Substitutions in a minibinder against bacterial lactoylglutathione lyase

The target is a bacterial lactoylglutathione lyase: MAQYMHLGVPVKTPQPNEVYSPEMKLFLTDPKDHPYQYECLRFEPDSQMPEDLKNYPHVAYKVEDLEGELAKCEKIVLPATPVDEKTKIAFAWRDGVLFELMECKE

The starting binder, 84 residues long: NFGSSAELAEIASVLDSIEPLFNVPQDFPELSELKDVSAEAREALRKQDGRRARELLEEAGLLAAMVMIKMIKAIRREKRENNQ

A model of the two together, with the target as the first chain:
């Protein structure tokens, strides 16, 4: 069973408690500080994040089999990418929803 | 093997937009790879090899996205540790 993690929302206006990364050209907030627990992301125009991530919200789920879930997706936005030694993440469209799919294993 | 002057200028502009990521303080292997691929793309541009430059830019774009995702997760991890 997939486990809901968070909702990421691209925003166009400054948010409370933003942290700016000049390297990423991105302002971001912590879901913990948001009343609806959104991860708010405000991209500067020349940020090199994929366009779908800059333009659409994404919902993050922890899944048991990342490749199996990706096989059900209609469009891969970012293929499976290790983010640390136990975790890999992909971004993909399914059912008109942009998913961040995370697999955490040993 | 050669794109238009407008396409070559576009590729150069995107490479310029990627360069601030070279200053990300974390030591990610994708960052070293991004620097190498970006340098190779600029060499292809210098030779006016638009097809090769476009292929390398696509690879650089993927690596840049990976670096940014890893950086976002690192920021989240550090904040959780500081707020215990």
């Amino acid at each position: 069973m997939a486990q809901y993690m968070h909702l990421g929302v691209p925003v166009k206006t400054p948010q409370p408690n933003e942290v700016y990364s000049p390297e990423m050209k991105l302002f971001l907030t912590d879901p913990k500080d948001h009343p609806y627990q959104y991860e708010c992301l405000r991209f500067e125009p020349d940020s090199q994040m994929p366009e779908d991530l800059k333009n659409y919200p994404h919902v993050a789920y922890k899944v048991e089999d990342l490749e199996g879930e990706l096989a059900k997706c209609e469009k891969i936005v970012l293929p499976a990418t290790p983010v640390d030694e136990k975790t890999k993440i992909a971004f993909a469209w399914r059912d008109g929803v942009l998913f961040e799919l995370m697999e955490c294993k040993e | 093997n050669f794109g238009s002057s407008a396409e070559l200028a576009e590729i150069a502009s995107v490479l310029d937009s990627i360069e601030p990521l070279f200053n990300v303080p974390q030591d990610f292997p994708e960052l070293s790879e991004l620097k190498d691929v970006s340098a190779e793309a600029r060499e292809a541009l210098r030779k006016q090899d638009g097809r090769r430059a476009r292929e390398l830019l696509e690879e650089a774009g993927l690596l840049a996205a990976m670096v940014m995702i890893k950086m976002i997760k690192a920021i989240r991890r550090e904040k959780r540790e500081n707020n215990q």

All structures and binding changes described here are a computational model's predictions, not experimental observations.

Trial 1 changes the binder's Val24 to Arg and Ala65 to Gln. Val24, in a loop, rests against target Glu23, and Ala65, in helix 3, against target Pro50. Against the target, this variant shows a large predicted loss in affinity, so the starting design remains the incumbent, the best so far. No reliable bound structure emerges. Both new side chains are longer and may crowd the interface, but neither can be blamed alone.

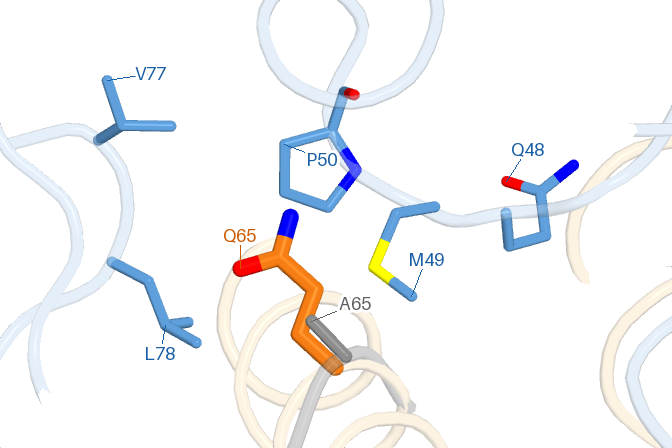
Ala65 to Gln, overlaid on the earlier pose, with the old side chain gray, the new one orange, and target residues including Met49, Pro50 and Leu78 blue. In every panel, a dashed line is a polar contact in that particular model; a bond that most other predictions lack is treated as absent in the text.

Trial 2 changes Arg76 to Leu in helix 3. On the target, the arginine forms a salt bridge with Glu39, hydrogen bonds to the Thr29 backbone and touches Pro31. With leucine in place, the binder is predicted to bind better, and it becomes the incumbent. Leu76 lies against target Leu28 and Asp30, while binder Arg80 gains a salt bridge to that aspartate. Nonpolar packing on Leu28 may be worth more than the old polar bonds, which require shedding water.

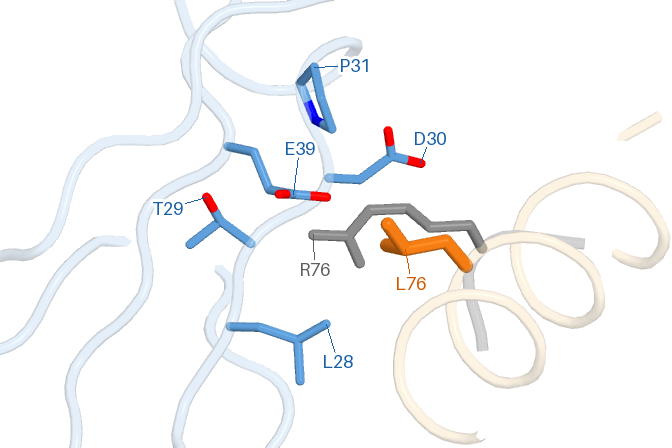
Arg76 to Leu, with target Leu28, Thr29, Asp30, Pro31 and Glu39.

Trial 3 changes Ala65 to Gly, removing the methyl group that meets target Pro50. The computed affinity roughly equals that of the incumbent, which stays. Glycine only grazes target Pro50 and Leu78. Elsewhere, binder Glu30 gains a hydrogen bond to target Thr81, and binder Met66 replaces Leu62 against target Pro79, shifts that may offset the lost packing.

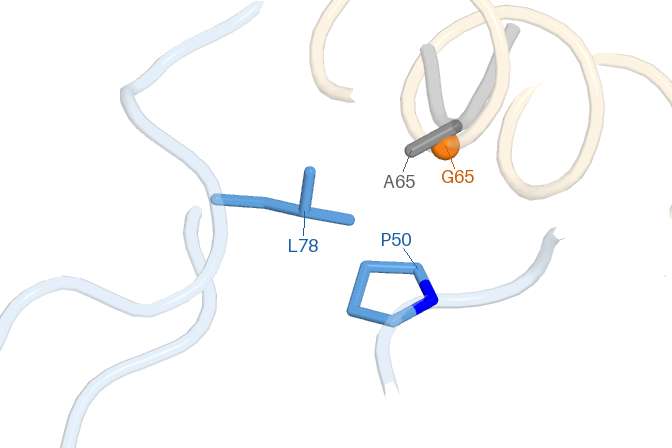
Ala65 to Gly, with target Pro50 and Leu78.

Trial 4 changes Arg80 to Tyr in helix 3, where the arginine pairs with target Asp30 and leans on target Lys32. The predicted consequence is greatly weakened binding, and Arg80 is kept. The model cannot place the variant with confidence. A rigid, neutral ring may be a poor stand-in for a flexible cation beside an acidic loop.

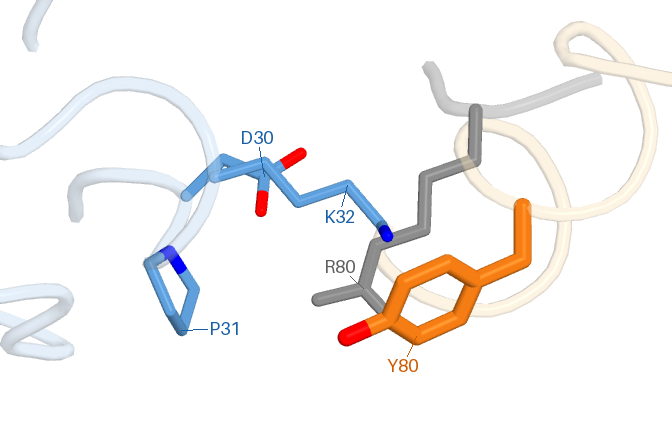
Arg80 to Tyr, overlaid on the earlier pose, with target Asp30, Pro31 and Lys32.

Trial 5 changes Lys79 to Arg, also in helix 3. The lysine forms salt bridges with target Asp30 and Asp33. The substitution is expected to leave complex formation about the same, and is not kept. Arginine holds both bridges and reaches target Val19, while binder Arg80 loses its bridge to Asp30. That bridge alone therefore seems unlikely to explain trial 4.

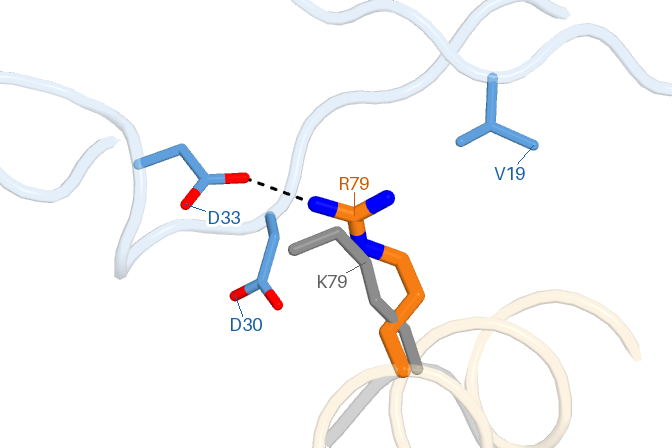
Lys79 to Arg, with target Val19, Asp30 and Asp33.

Trial 6 changes Asn23 to Lys in helix 1 and Leu62 to Gln in helix 3. Asn23 just brushes target Glu23, and Leu62 sits on target Pro79. The pair yields a binder modelled to grip far less firmly than the incumbent, and is dropped. There is no dependable complex to inspect. Making a nonpolar contact polar could be costly, but the lysine may also contribute.

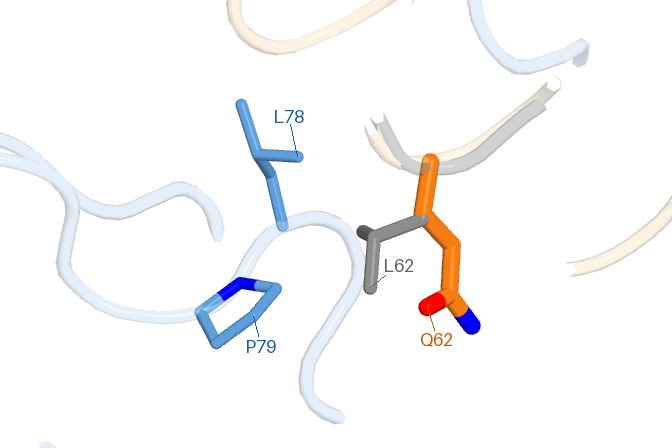
Leu62 to Gln, overlaid on the earlier pose, with target Leu78 and Pro79.

Trial 7 changes Ala9 to Asp, at a helix 1 position with no persistent target contact. The variant shows essentially no change in predicted affinity, so the incumbent stands. Aspartate does not engage the target either, which probably explains the indifference.

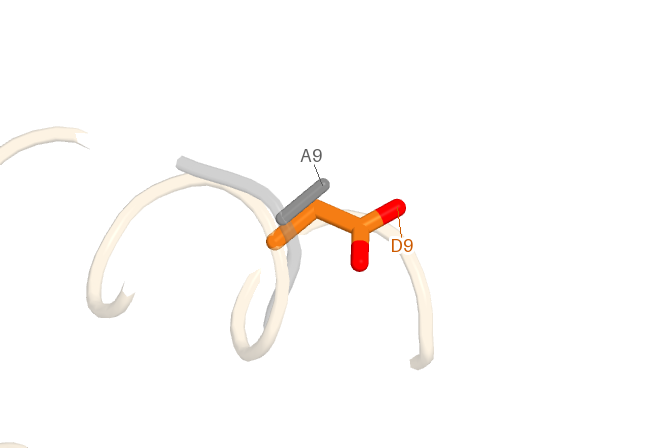
Ala9 to Asp, with no target residue near enough to draw.

Trial 8 changes Asn23 to Met and Arg80 to Lys. The asparagine skims target Glu23, and the arginine contacts target Asp30 and Lys32. With both in place, the binder is predicted to bind far worse, and neither is retained. Its placement on the target is uncertain. Lysine preserves the charge, so either arginine's reach and shape matter, or the methionine does harm, or both.

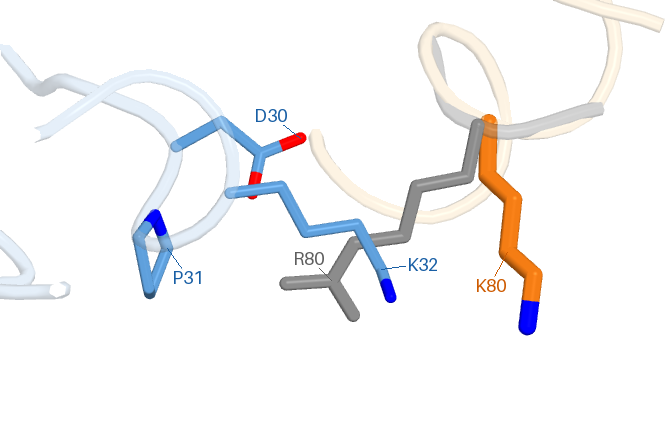
Arg80 to Lys, overlaid on the earlier pose, with target Asp30, Pro31 and Lys32.

Trial 9 changes Glu59 to Arg and Met71 to Gln, both in helix 3. Glu59 has no lasting target contact, while Met71 lies against target Met24. The predicted affinity exceeds the incumbent's, and both substitutions carry forward. Gln71 still meets Met24, and Arg59 finds no steady partner, so the contacts do not explain the gain. A more positive binder might suit this acidic site, but the two effects are not separated.

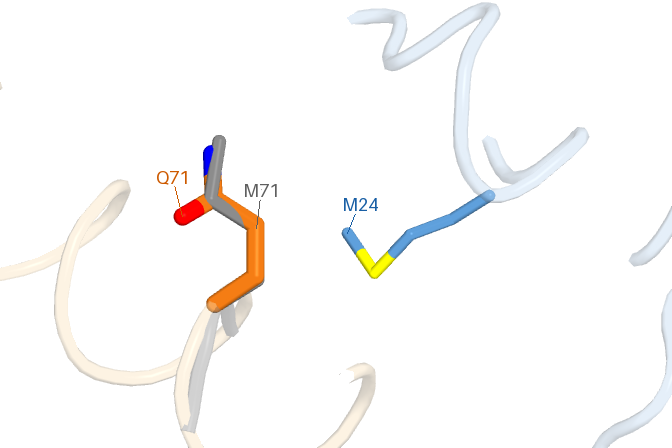
Met71 to Gln, with target Met24.

Trial 10 changes Ile18 to Leu in helix 1 and Met68 to Phe in helix 3. Ile18 touches target Gln48, and Met68 nestles among target Met24, Gln48 and Met49. The computed consequence is weakened binding, so the incumbent holds. Leu18 keeps its contact, but Phe68 loses Gln48 and binder Ile69 loses Met49, although binder Ser17 gains a hydrogen bond to Gln48. The ring may fit less well than flexible methionine, though Leu18 could share responsibility.

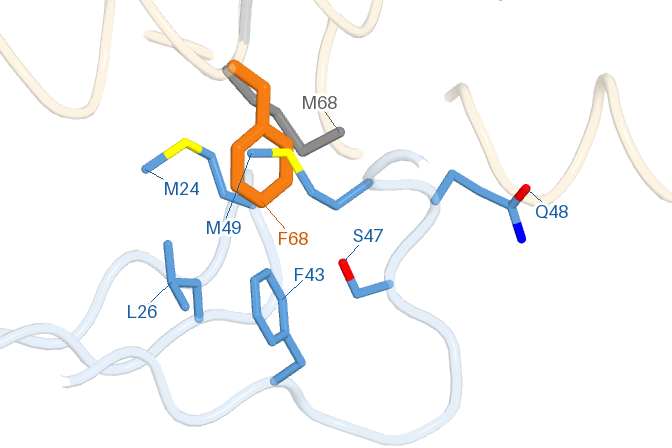
Met68 to Phe, with target residues including Met24, Leu26, Gln48 and Met49.

Trial 11 changes Leu76 to Tyr, replacing the side chain that covers target Leu28 and Asp30. This is predicted to strongly disfavor complex formation, and leucine stays. No trustworthy bound arrangement is found, so contacts offer no explanation. This version of the binder may have trouble accommodating the ring.

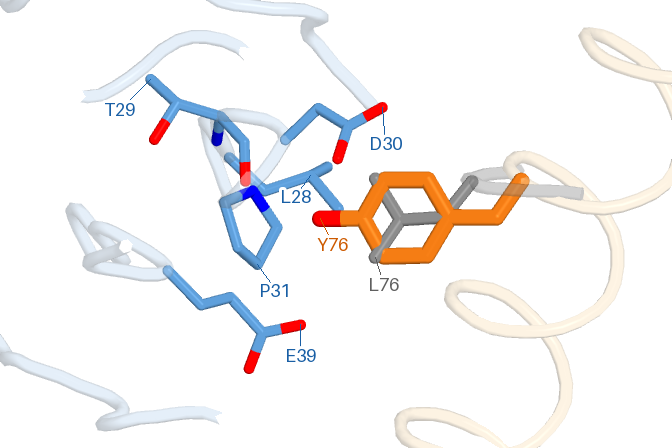
Leu76 to Tyr, overlaid on the earlier pose, with target residues including Leu28, Asp30 and Glu39.

Trial 12 changes Lys73 to Tyr in helix 3. The lysine touches target Ile89 and forms a salt bridge with target Glu100. The substitution yields a binder predicted to grip more firmly, which becomes the incumbent. Tyr73 presses against target Val83 and Met102 and hydrogen bonds to Glu100. Binder Ile69 also picks up target Leu78 and Ile89, and binder Lys70 picks up target Thr81. Tyrosine probably suits this mixed surface because its ring covers nonpolar groups while its hydroxyl still serves the carboxylate.

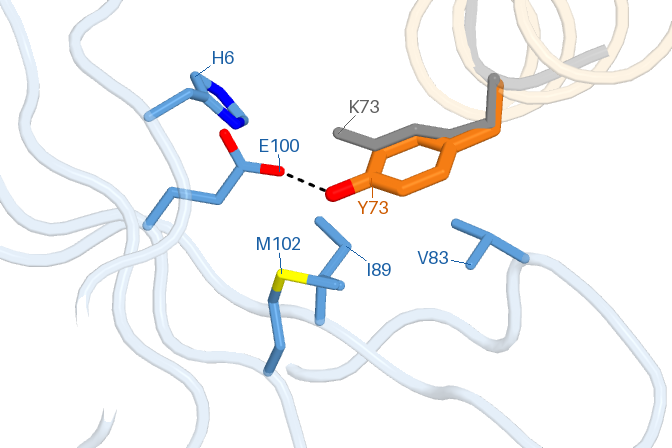
Lys73 to Tyr, with target His6, Val83, Ile89, Glu100 and Met102.

Trial 13 changes Leu76 to Tyr again, now alongside Tyr73, with the leucine still on target Leu28 and Asp30. The variant shows no appreciable change in computed affinity, and is not adopted. Tyr76 keeps those contacts, adds target Pro31 and Glu39, and hydrogen bonds to Glu39 and the target's Thr29 backbone. Tyr73 may anchor the helix well enough to tolerate a substitution that was very costly in trial 11. As with the original arginine, polar bonds here bring no evident advantage over leucine.

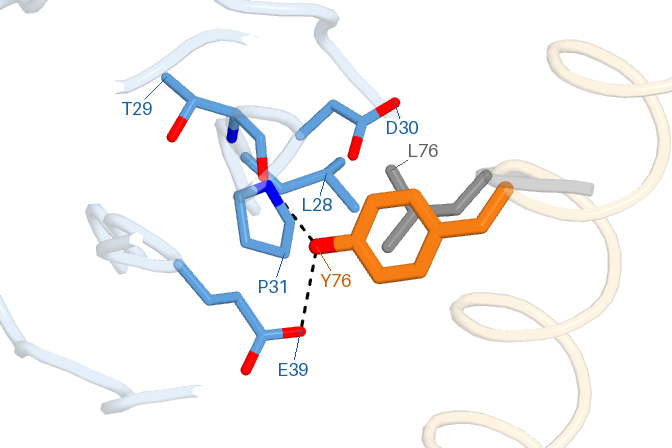
Leu76 to Tyr, with target Leu28, Thr29, Asp30, Pro31 and Glu39.

Trial 14 changes Arg77 to Leu in helix 3. The arginine forms a salt bridge with target Asp84 and a hydrogen bond to the backbone of target Val83. With leucine in place, the binder is expected to bind far worse, so Arg77 remains. Leu77 makes no stable target contact and binder Lys70 loses target Thr81, though Tyr73 gains target Ile89. Unlike at position 76, leucine apparently gives up polar bonds without finding a surface to cover in return.

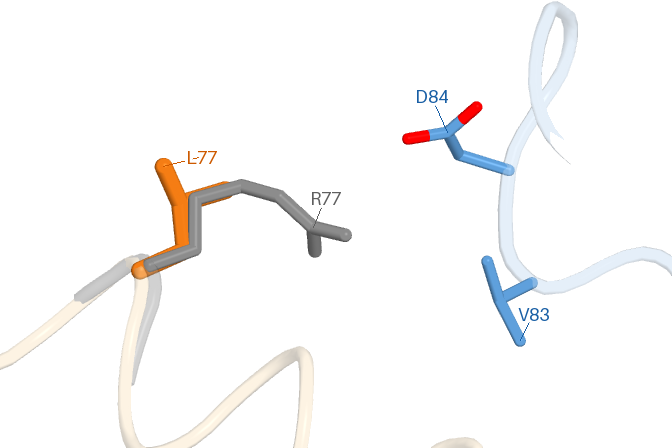
Arg77 to Leu, with target Val83 and Asp84.

Trial 15 repeats Lys79 to Arg on the current incumbent, whose lysine still bridges target Asp30 and Asp33. The predicted affinity about matches the incumbent's, and lysine stays. Arginine forms both salt bridges too, suggesting that either positive side chain serves.

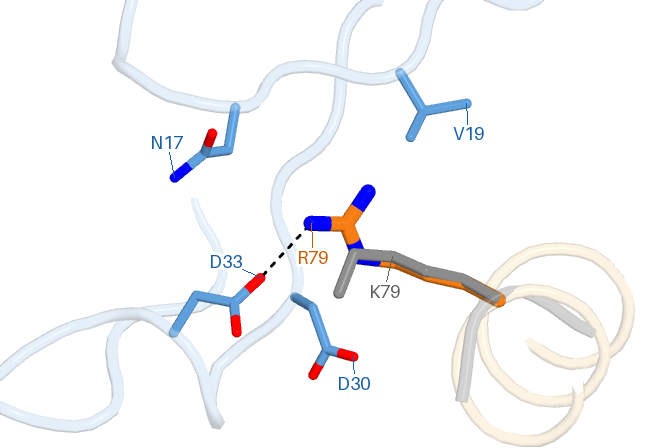
Lys79 to Arg, with target Asn17, Val19, Asp30 and Asp33.

Trial 16 changes Ser17 to Val in helix 1, where serine touches target Gln48. The modelled consequence is preserved binding, with no change of incumbent. Valine keeps Gln48 and adds target Asp46, while binder Pro20 loses target Glu23, possibly an even trade.

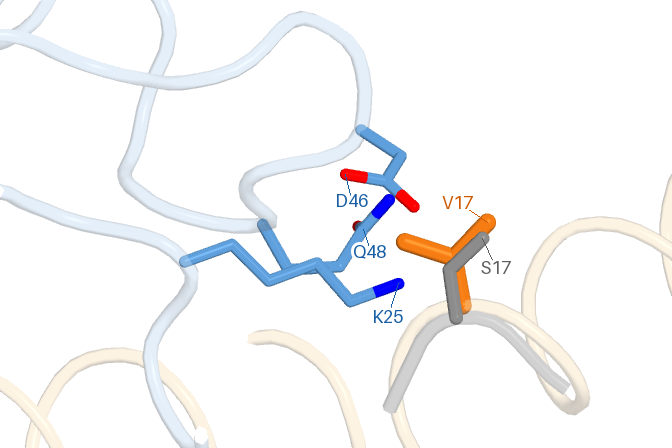
Ser17 to Val, with target Lys25, Asp46 and Gln48.

Trial 17 changes Leu21 to Ile in helix 1, where leucine rests on target Met24. In the model, this likely leaves complex formation unaffected, and it is not carried forward. Isoleucine loses Met24 and only grazes target Glu23 and Gln48. The loss may be cheap because binder residues in helix 3 also cover Met24.

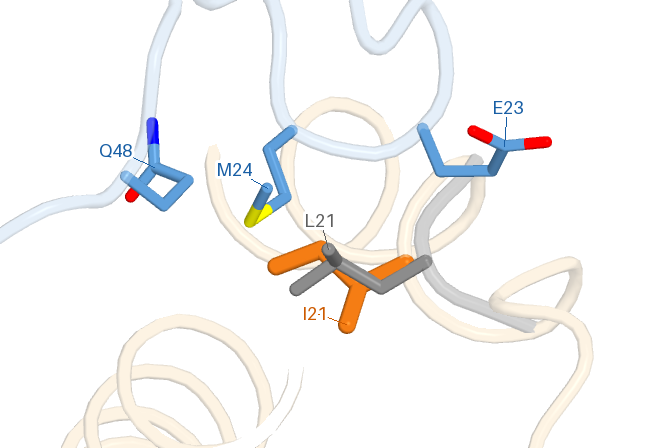
Leu21 to Ile, with target Glu23, Met24 and Gln48.

Trial 18 changes Leu21 to Pro and Leu76 to Met. The first leucine contacts target Met24, the second target Leu28 and Asp30. The pair yields a binder predicted to grip far less firmly, and is discarded. The model settles on no convincing complex. Proline lacks a backbone amide hydrogen and may distort helix 1, although a cost from methionine cannot be excluded.

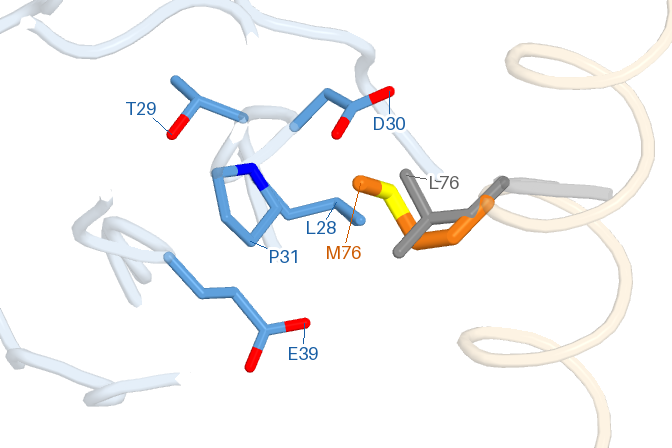
Leu76 to Met, overlaid on the earlier pose, with target residues including Leu28, Asp30 and Glu39.

The best design overall comes from trial 12 and is predicted to bind far better than the start, in a confidently modelled complex. It carries Glu59 to Arg, Met71 to Gln, Lys73 to Tyr and Arg76 to Leu.

Its sequence: NFGSSAELAEIASVLDSIEPLFNVPQDFPELSELKDVSAEAREALRKQDGRRARELLERAGLLAAMVMIKQIYAILREKRENNQ

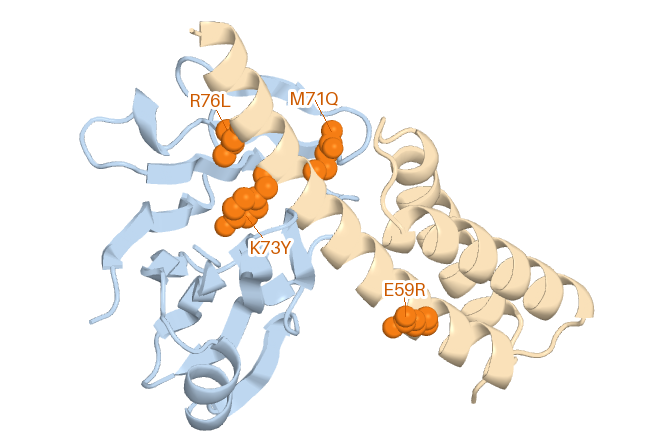
The final complex, with the target pale blue, the binder pale orange, and side chains that differ from the start as orange spheres.

The predictions favor an interface carried by binder helix 3, with helix 1 in support. Its nonpolar center, Met68, Ile69, Ile72 and Ile75, covers target residues including Met24, Leu28, Met49 and Phe91. At binder position 73 they favor tyrosine, which combines packing with a hydrogen bond to target Glu100. At 76 they favor leucine against target Leu28, with tyrosine matching it only once Tyr73 is present. Around this center they favor positive side chains: Arg77 for target Asp84, lysine or arginine at 79 for target Asp30 and Asp33, and probably arginine specifically at 80.

The single substitutions tried at binder positions 9, 17, 21 and 65 make little predicted difference. The predictions argue most directly against leucine at 77 and tyrosine at 80. With less certainty, because each came paired with another substitution, they also discourage proline at 21, lysine or methionine at 23, arginine at 24, glutamine at 62 or 65, phenylalanine at 68, methionine at 76 and lysine at 80.